# Nanobody variants against a DUF1825 domain-containing protein

The nanobody (VHH) covers a mostly helical surface of a DUF1825 domain-containing protein, where leucines and a phenylalanine lie among charged side chains. All structures and binding effects described here come from computation, not experiment.

Target sequence: MSFFQSELVRGDIQEMIELQQFCFRSAMNFVLLNDERKLDYIDKLELLIEKQKLFHFRIKLSEDPEAKSVLESMKQGIVMLGATPDMTIEEMFDELLEKVVVMRQQLEAKG

Starting nanobody: DVQLVESGGGLVQPGGSLRLSCAASESIYGFRTMAWYRQGPGEQRELVAVIVSETITAYADSVKGRFTISRDNAKNMVYLLMSNLRPEDTAVYYCNRNDKAPWGQGTQVTVSS

The two are predicted to dock like this:
Amino acid sequence: MSFFQSELVRGDIQEMIELQQFCFRSAMNFVLLNDERKLDYIDKLELLIEKQKLFHFRIKLSEDPEAKSVLESMKQGIVMLGATPDMTIEEMFDELLEKVVVMRQQLEAKG
Amino acid sequence: DVQLVESGGGLVQPGGSLRLSCAASESIYGFRTMAWYRQGPGEQRELVAVIVSETITAYADSVKGRFTISRDNAKNMVYLLMSNLRPEDTAVYYCNRNDKAPWGQGTQVTVSS
């Protein structure tokens, strides 16, 4: 069975697509969101990054060469979420999750 | 830079179990991916297991169902519980976060009757 035909992989891809669409729309309007919606965005952004990390490692663990072909496009998408270019994808994930922690702390400090 | 020291390897019979440990010099809280790799004789180092949080894990197909990665952030430890070991699991096992030098000395696992 190829990597992309697994029910687990297909489910993860669909969830990531839906989360990505939500996160991009929310990011464009972030300043206008009230605190409840900002927190919802931060929660969903964290979930998206964690799912992308897991998916990335499933690709690396797979022996299917078709799975390997998507790694560069994943890296570009993570840069669009705010990661610094010229890092490894693993470093980009860590950077984004650290930013999420800071965003959450700043929101909680405002009350 | 986090320093990682592997231990717990040894000689074991097929079907046996071992628990590998990885001690970290700094905090490895949940934002740091931790992974186990292995390198068999004449082979390239390969990713075996990864943990991205206390409960989110993934495994190579060759070890799925037999190996369990876990972490104890309070002790700065990562573990690899290996059960039902096979001769093809013979390798030097390394822990790492970024598939990046420097690598530790590793811990040798030898599965032989």

The site comprises target L8, E50, K51, K53, L54, F57, R58, L61, D94 and L97 in helices, and S62 and E63 in a loop. Residues are numbered sequentially along each chain, not by an antibody scheme. Mutations are always in the binder, and each variant is built on and compared with the reference, the best design so far. The first reference is the starting nanobody, which cannot be placed on the target with confidence.

## 1. V50L

V50L, in CDR2, ranks worse than the start. Leucine extends the side chain by one carbon, but neither design has a dependable pose, so contacts cannot explain the difference. Valine stays.

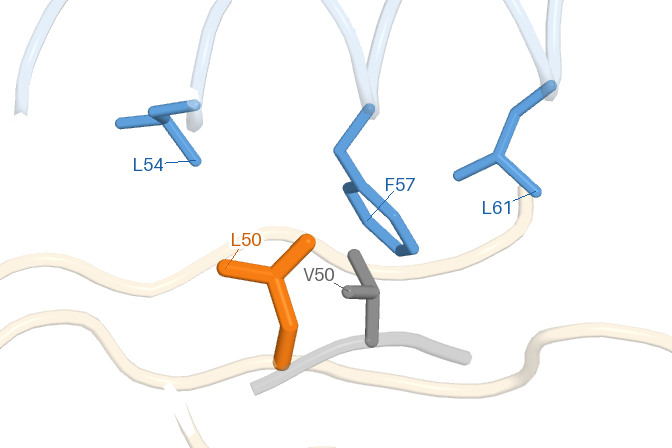
V50L near target L54, F57 and L61, with the old side chain in gray, the new one in orange and target residues in blue. Only one of the repeated predictions is pictured each time, with dashes for its possible hydrogen bonds; the description keeps to bonds found in a majority of the models.

## 2. I56L

I56L, also in CDR2, gives a large predicted gain. A credible pose now emerges, with binder L56 resting against target E50 and L54. The two isomers are similarly hydrophobic, so shape is the likely cause: moving the branch away from the backbone may let the side chain settle against the helix. This variant becomes the reference.

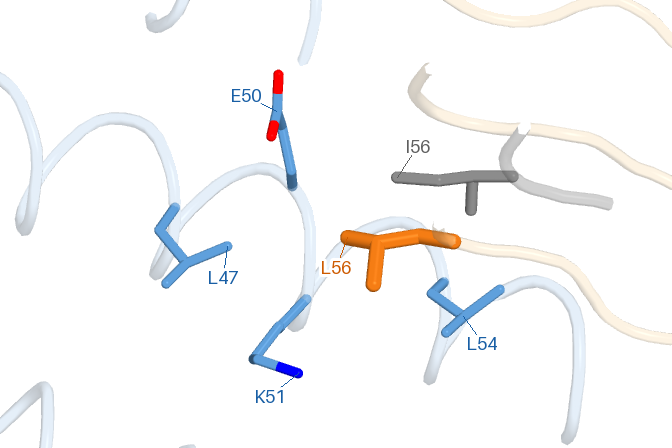
I56L beside target L47, E50, K51 and L54.

## 3. L56Y/T57Y/N98K

The predicted loss for L56Y/T57Y/N98K is large, and the pose becomes uncertain. In the reference, binder L56 lies on target E50 and L54, binder T57 grazes target L54 and R58, and N98 in CDR3 hydrogen-bonds to target D94. Two adjacent tyrosines may crowd the helix, although the lysine could also be responsible. None is retained.

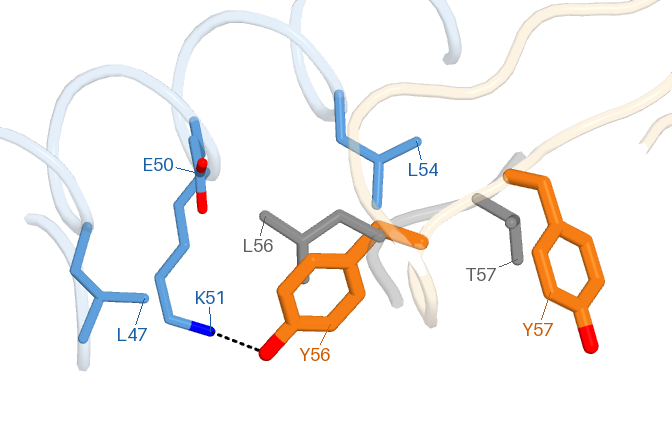
L56Y and T57Y with target L47, E50, K51 and L54.

## 4. R32H/Y59F

R32H/Y59F ranks far worse and is discarded. In CDR1, R32 forms a salt bridge with target E46 and contacts L97, whereas H32 meets target V70 in a different pose. In CDR2, the faint contact of Y59 with target L61 disappears with phenylalanine. Because the whole binder relocates, neither mutation can be singled out.

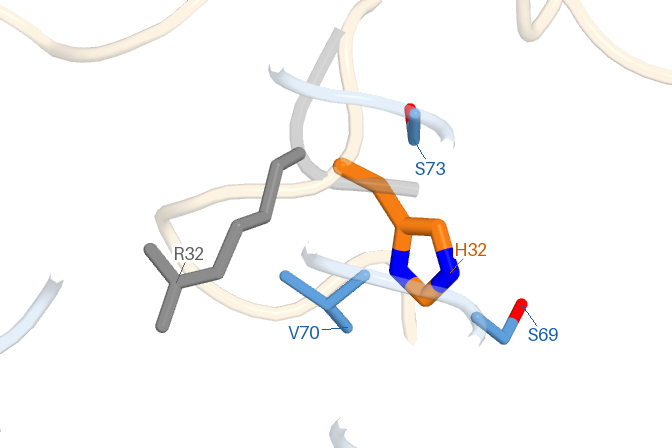
R32H near target S69, V70 and S73, with the old binder superposed on the new pose.

## 5. R32S/Y59R/N98S

R32S/Y59R/N98S leaves the ranking essentially unchanged. Binder S32 has no lasting contact, R59 brushes target L61 as tyrosine did, and S98 trades the hydrogen bond to target D94 for a light touch on F57. Elsewhere, the backbone of binder F31 gains a hydrogen bond to target K53, while binder K100 loses its salt bridge to target E91. The salt bridge from R32 thus appears dispensable, or its loss is offset. The reference stands.

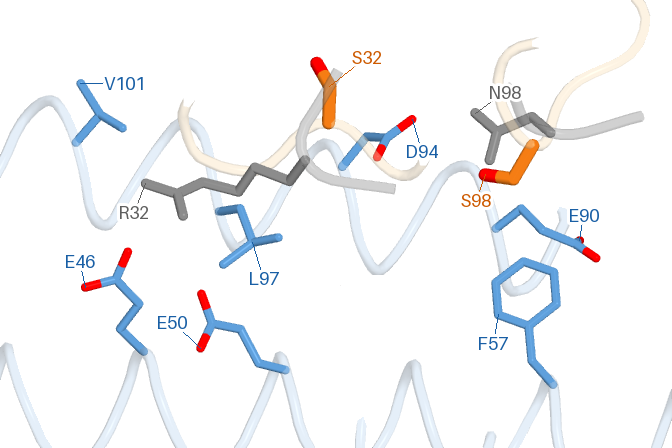
R32S and N98S among target E46, E50, F57, E90, D94, L97 and V101.

## 6. I28L/R32N/N98D

I28L/R32N/N98D ranks better and becomes the reference. Binder N32 gives up the salt bridge to target E46 but still contacts L97. Binder D98 lies against target F57 and pairs with K60, and binder K100 switches its salt bridge from target E91 to D94. Aspartate cannot donate the side-chain hydrogen bond that N98 could offer D94, and it may leave that acid free for the lysine. Position 28, in CDR1, has no stable contact in either form. The gain belongs to the set as a whole.

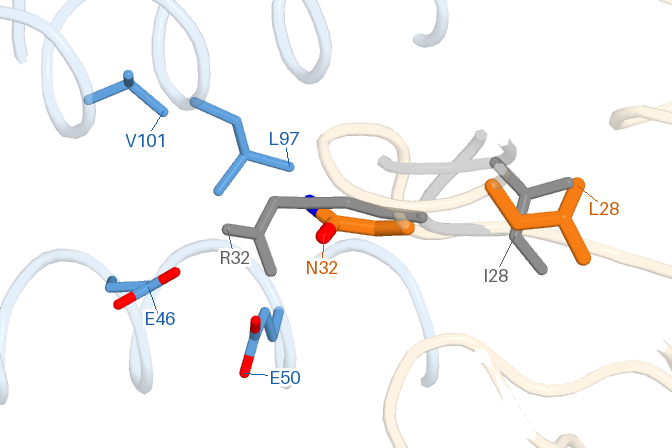
R32N and I28L, shown with target E46, E50, L97 and V101.

## 7. G30S/Y59W

G30S/Y59W brings a predicted gain. Where Y59 only grazed target L61, the larger tryptophan ring reaches target L8, a suitable nonpolar partner. The backbone of binder T57 gains a hydrogen bond to target R58, and framework D61 contacts target E63 and hydrogen-bonds to its backbone. Position 30, in CDR1, stays off the target, which makes tryptophan the likelier contributor, though this is not isolated.

Both mutations are carried forward. In this new reference, binder N32 hydrogen-bonds to target E50 and K53, and D98 still lies on target F57, though its pairing with K60 is no longer evident.

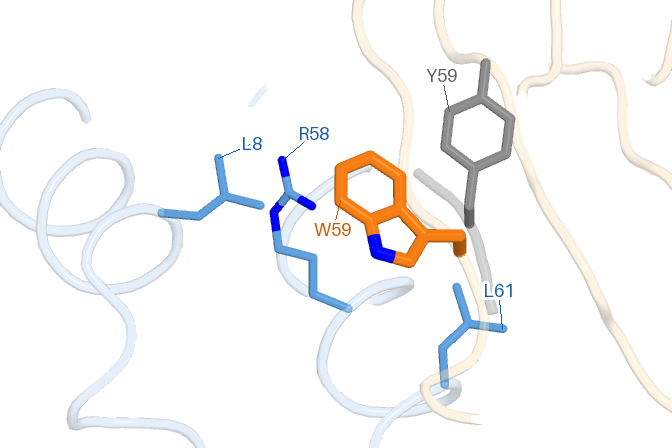
Y59W with target L8, R58 and L61.

## 8. V52H

V52H, in CDR2, causes a large predicted loss. Binder V52 sits against target E50, L54 and F57, and with histidine no reliable pose remains. This single mutation suggests that the spot suits a compact hydrophobic side chain and has little room for a larger, polar ring. Valine is kept.

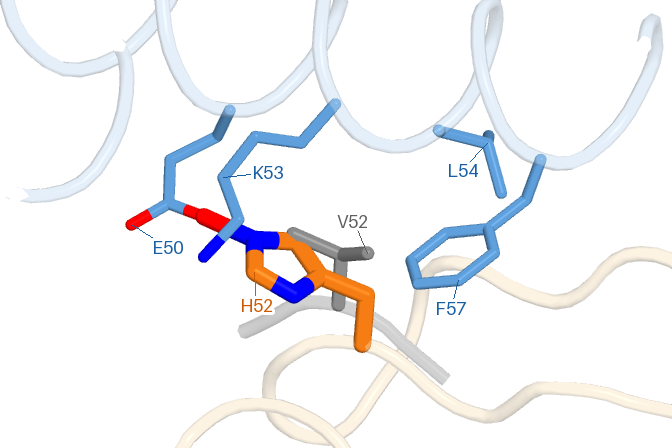
V52H among target E50, K53, L54 and F57.

## 9. V50I/L56E

With V50I/L56E the design ranks far worse and has no well-defined placement. In the reference, binder V50 contacts target F57, and L56 covers target E50, K51 and L54. Glutamate might pair with K51, but it would also put a negative charge beside target E50 and remove nonpolar cover from L54. Isoleucine may add crowding at F57. Both are dropped.

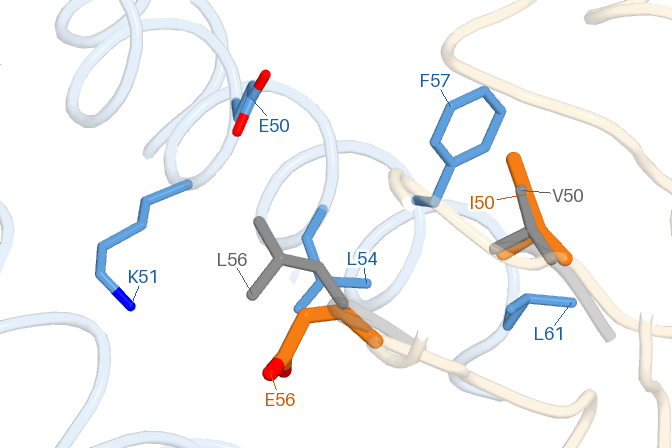
L56E and V50I with target E50, K51, L54, F57 and L61.

## 10. N32R/W59Y/D98N

N32R/W59Y/D98N, which restores three starting residues, shows a large predicted loss. Binder R32 replaces the hydrogen bonds to target E50 and K53 with salt bridges to E46 and E50, and contacts L97. However, Y59 no longer reaches target L8, and N98 loses touch with target F57. Binder A58 also comes off target L54, and binder D61 stops resting against target E63. The added salt bridges evidently do not compensate, and the reference holds.

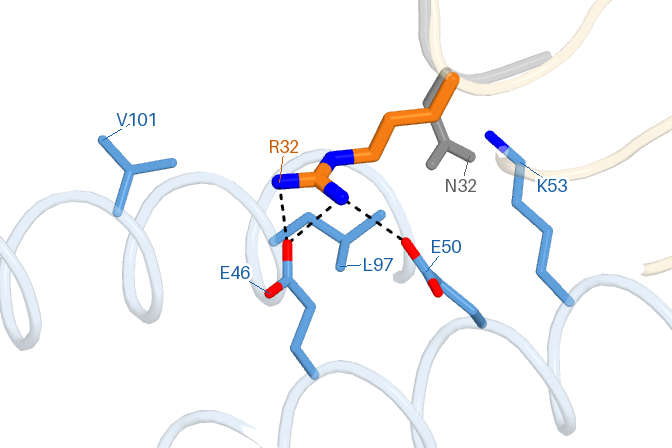
N32R near target E46, E50, K53, L97 and V101.

## 11. N32Q/W59F/D98T

N32Q/W59F/D98T ranks worse and is set aside. Binder Q32, one methylene longer than asparagine, makes neither hydrogen bond, and F59 only skims target L61 instead of meeting L8. T98 keeps the contact with target F57. Binder F31 gains contacts with target K53, L97 and V101, but binder L47 and V52 leave target F57, and L56 leaves target K51. The new CDR1 contacts seem not to make up for looser packing along the helix.

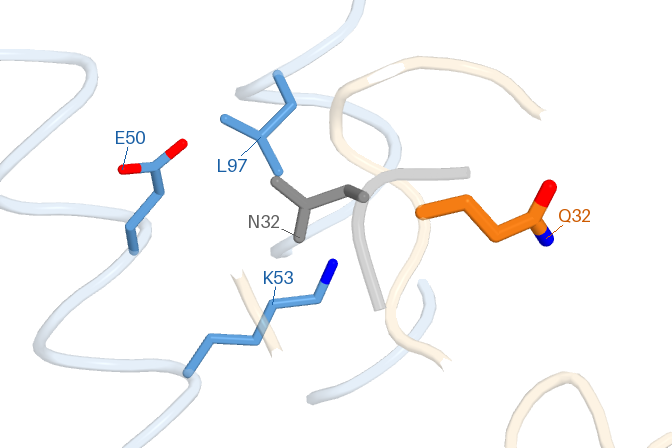
N32Q beside target E50, K53 and L97.

## 12. A101S

A101S, in CDR3, makes no appreciable difference to the ranking. Neither side chain has a persistent target contact, so the added hydroxyl presumably finds no partner there. The reference keeps alanine.

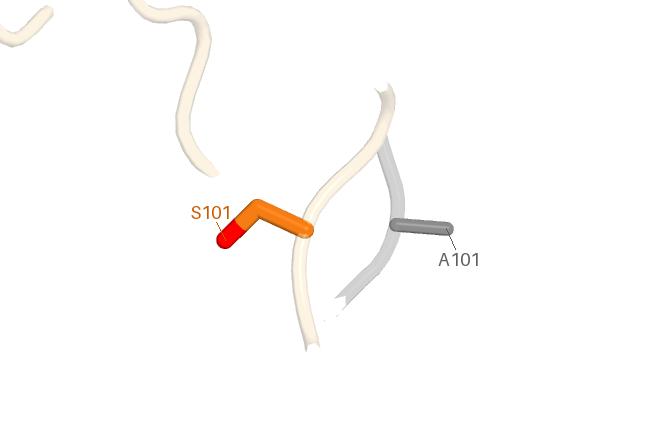
A101S, with no target residue close enough to be drawn.

## 13. V50I/S53G/A58K

A large predicted loss follows V50I/S53G/A58K, along with an unreliable pose. In the reference, binder V50 contacts target F57, S53 lightly touches target E50, and A58 fits against target L54 and R58. Lysine would bring bulk and positive charge next to that arginine, while glycine may loosen CDR2. V50I is shared with variant 9, but neither variant isolates it. All three are rejected.

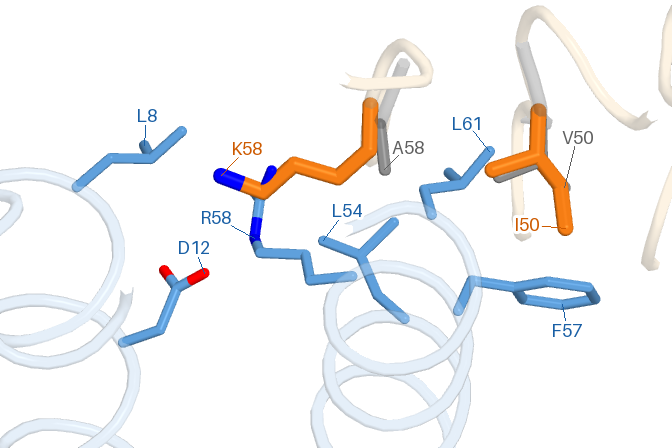
A58K and V50I with target L8, D12, L54, F57, R58 and L61, the variant superposed on the earlier design's pose.

## 14. N32R/W59Y/A101S

N32R/W59Y/A101S ranks below the reference and is not adopted. Binder R32 again bridges to target E46 and E50, Y59 falls short of target L8, and S101 stays out of contact. Binder A58 loses target L54, and D61 loses its hold on target E63. The loss is smaller than in variant 10. Since A101S alone is neutral, this points to a benefit from keeping D98.

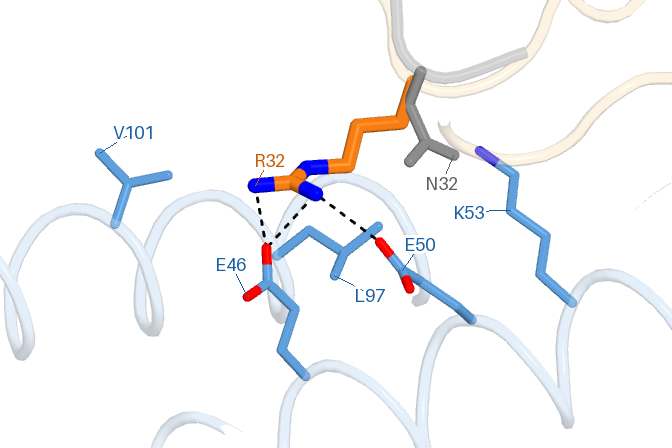
N32R with target E46, E50, K53, L97 and V101.

## 15. A58M/D98N

A58M/D98N ranks far worse. The pose shifts, with binder M58 lying on target L54 and F57 instead of L54 and R58. Binder N98 leaves target F57 for E90 and E91, and makes a backbone hydrogen bond to T88. Binder D61 gains a backbone hydrogen bond with target L61, but binder N32, V52 and L56 all lose target E50. Methionine may be too long for the space that alanine fills, pushing the binder out of register. Neither mutation is kept.

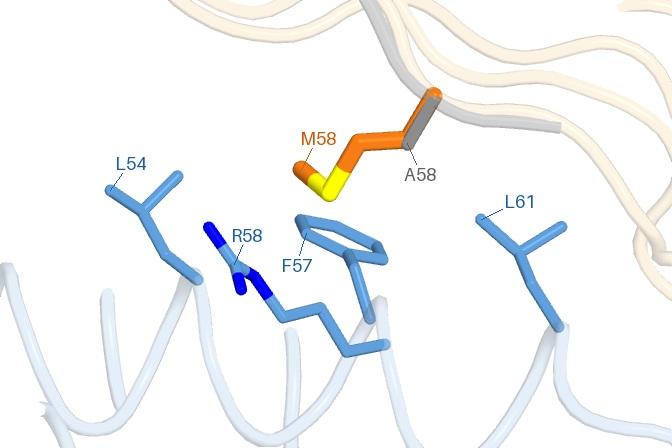
A58M near target L54, F57, R58 and L61, with the old binder superposed on the new pose.

## 16. W59Y/D98N

For W59Y/D98N the result is a predicted loss, so the reference is unchanged. Binder Y59 gives up target L8, and N98 only grazes target F57 and E90. The hydrogen bonds from binder T57 and D61 disappear, as does the contact of A58 with target L54. Variant 10, which adds N32R, loses more, suggesting that asparagine suits position 32 better in this setting. Variant 15 also shares D98N and loses more, which casts suspicion on A58M.

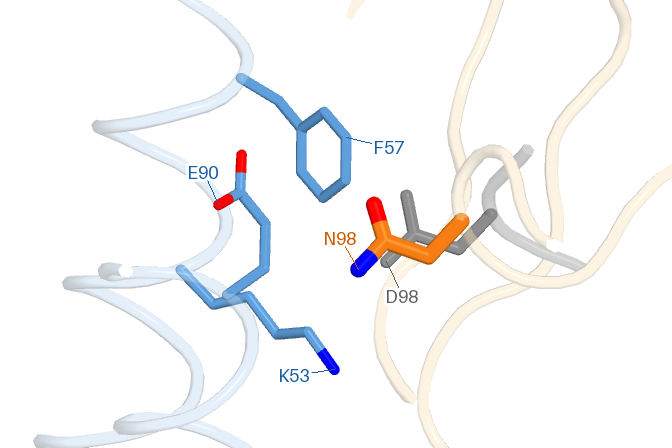
D98N with target K53, F57 and E90.

## 17. N32L/V52A/L56F

N32L/V52A/L56F produces a large predicted loss and leaves the placement unresolved. Leucine cannot form the side-chain hydrogen bonds of N32 to target E50 and K53. Alanine would fill less of the space against target L54 and F57, and phenylalanine may fit poorly where L56 meets target E50, K51 and L54. Any of these could account for the result, and none is carried forward.

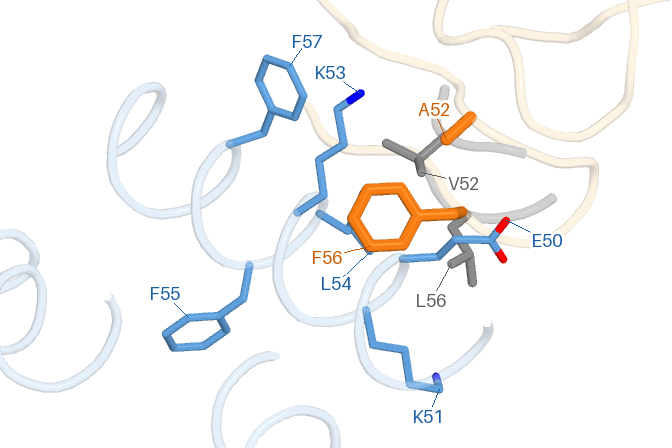
L56F and V52A with target E50, K51, K53, L54, F55 and F57, the variant superposed on the earlier design's pose.

## The best design and what the target favors

Variant 7 is the best design, carrying I28L/G30S/R32N/I56L/Y59W/N98D. It ranks far better than the start, and its predicted interface is moderately confident.

Final nanobody: DVQLVESGGGLVQPGGSLRLSCAASESLYSFNTMAWYRQGPGEQRELVAVIVSETLTAWADSVKGRFTISRDNAKNMVYLLMSNLRPEDTAVYYCNRDDKAPWGQGTQVTVSS

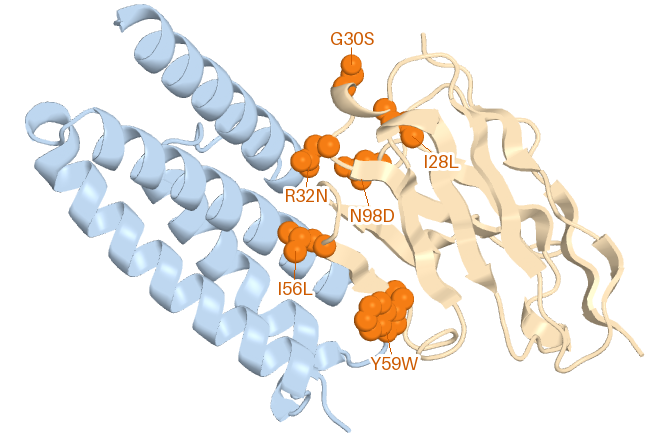
The final complex, with the target in pale blue, the binder in pale orange and side chains that differ from the start as orange spheres.

The predictions favor closely fitted nonpolar side chains over target L54 and F57, supplied by binder V50, V52, L56 and A58 in CDR2 and by framework L47. Single mutations support leucine over isoleucine at 56 and valine over histidine at 52. Bulk appears useful at binder position 59, where only tryptophan among the residues tried reaches target L8, although it is never tested alone.

Around this core, the predictions favor short polar groups: binder N32 bonding to target E50 and K53, T33 to target K53, and D98 lying against target F57. Binder K100 pairs with target D94, and the T57 backbone bonds to target R58. Binder D61 bonds to the backbone of target E63, despite the nearby like charge. Binder positions 28, 30 and 101 make no steady contact.

The changes to avoid are larger or charged side chains at binder positions 50, 52, 56 and 58, since every variant carrying one ranks worse, though most combine several mutations. Extra salt bridges from position 32 are not predicted to make up for lost packing.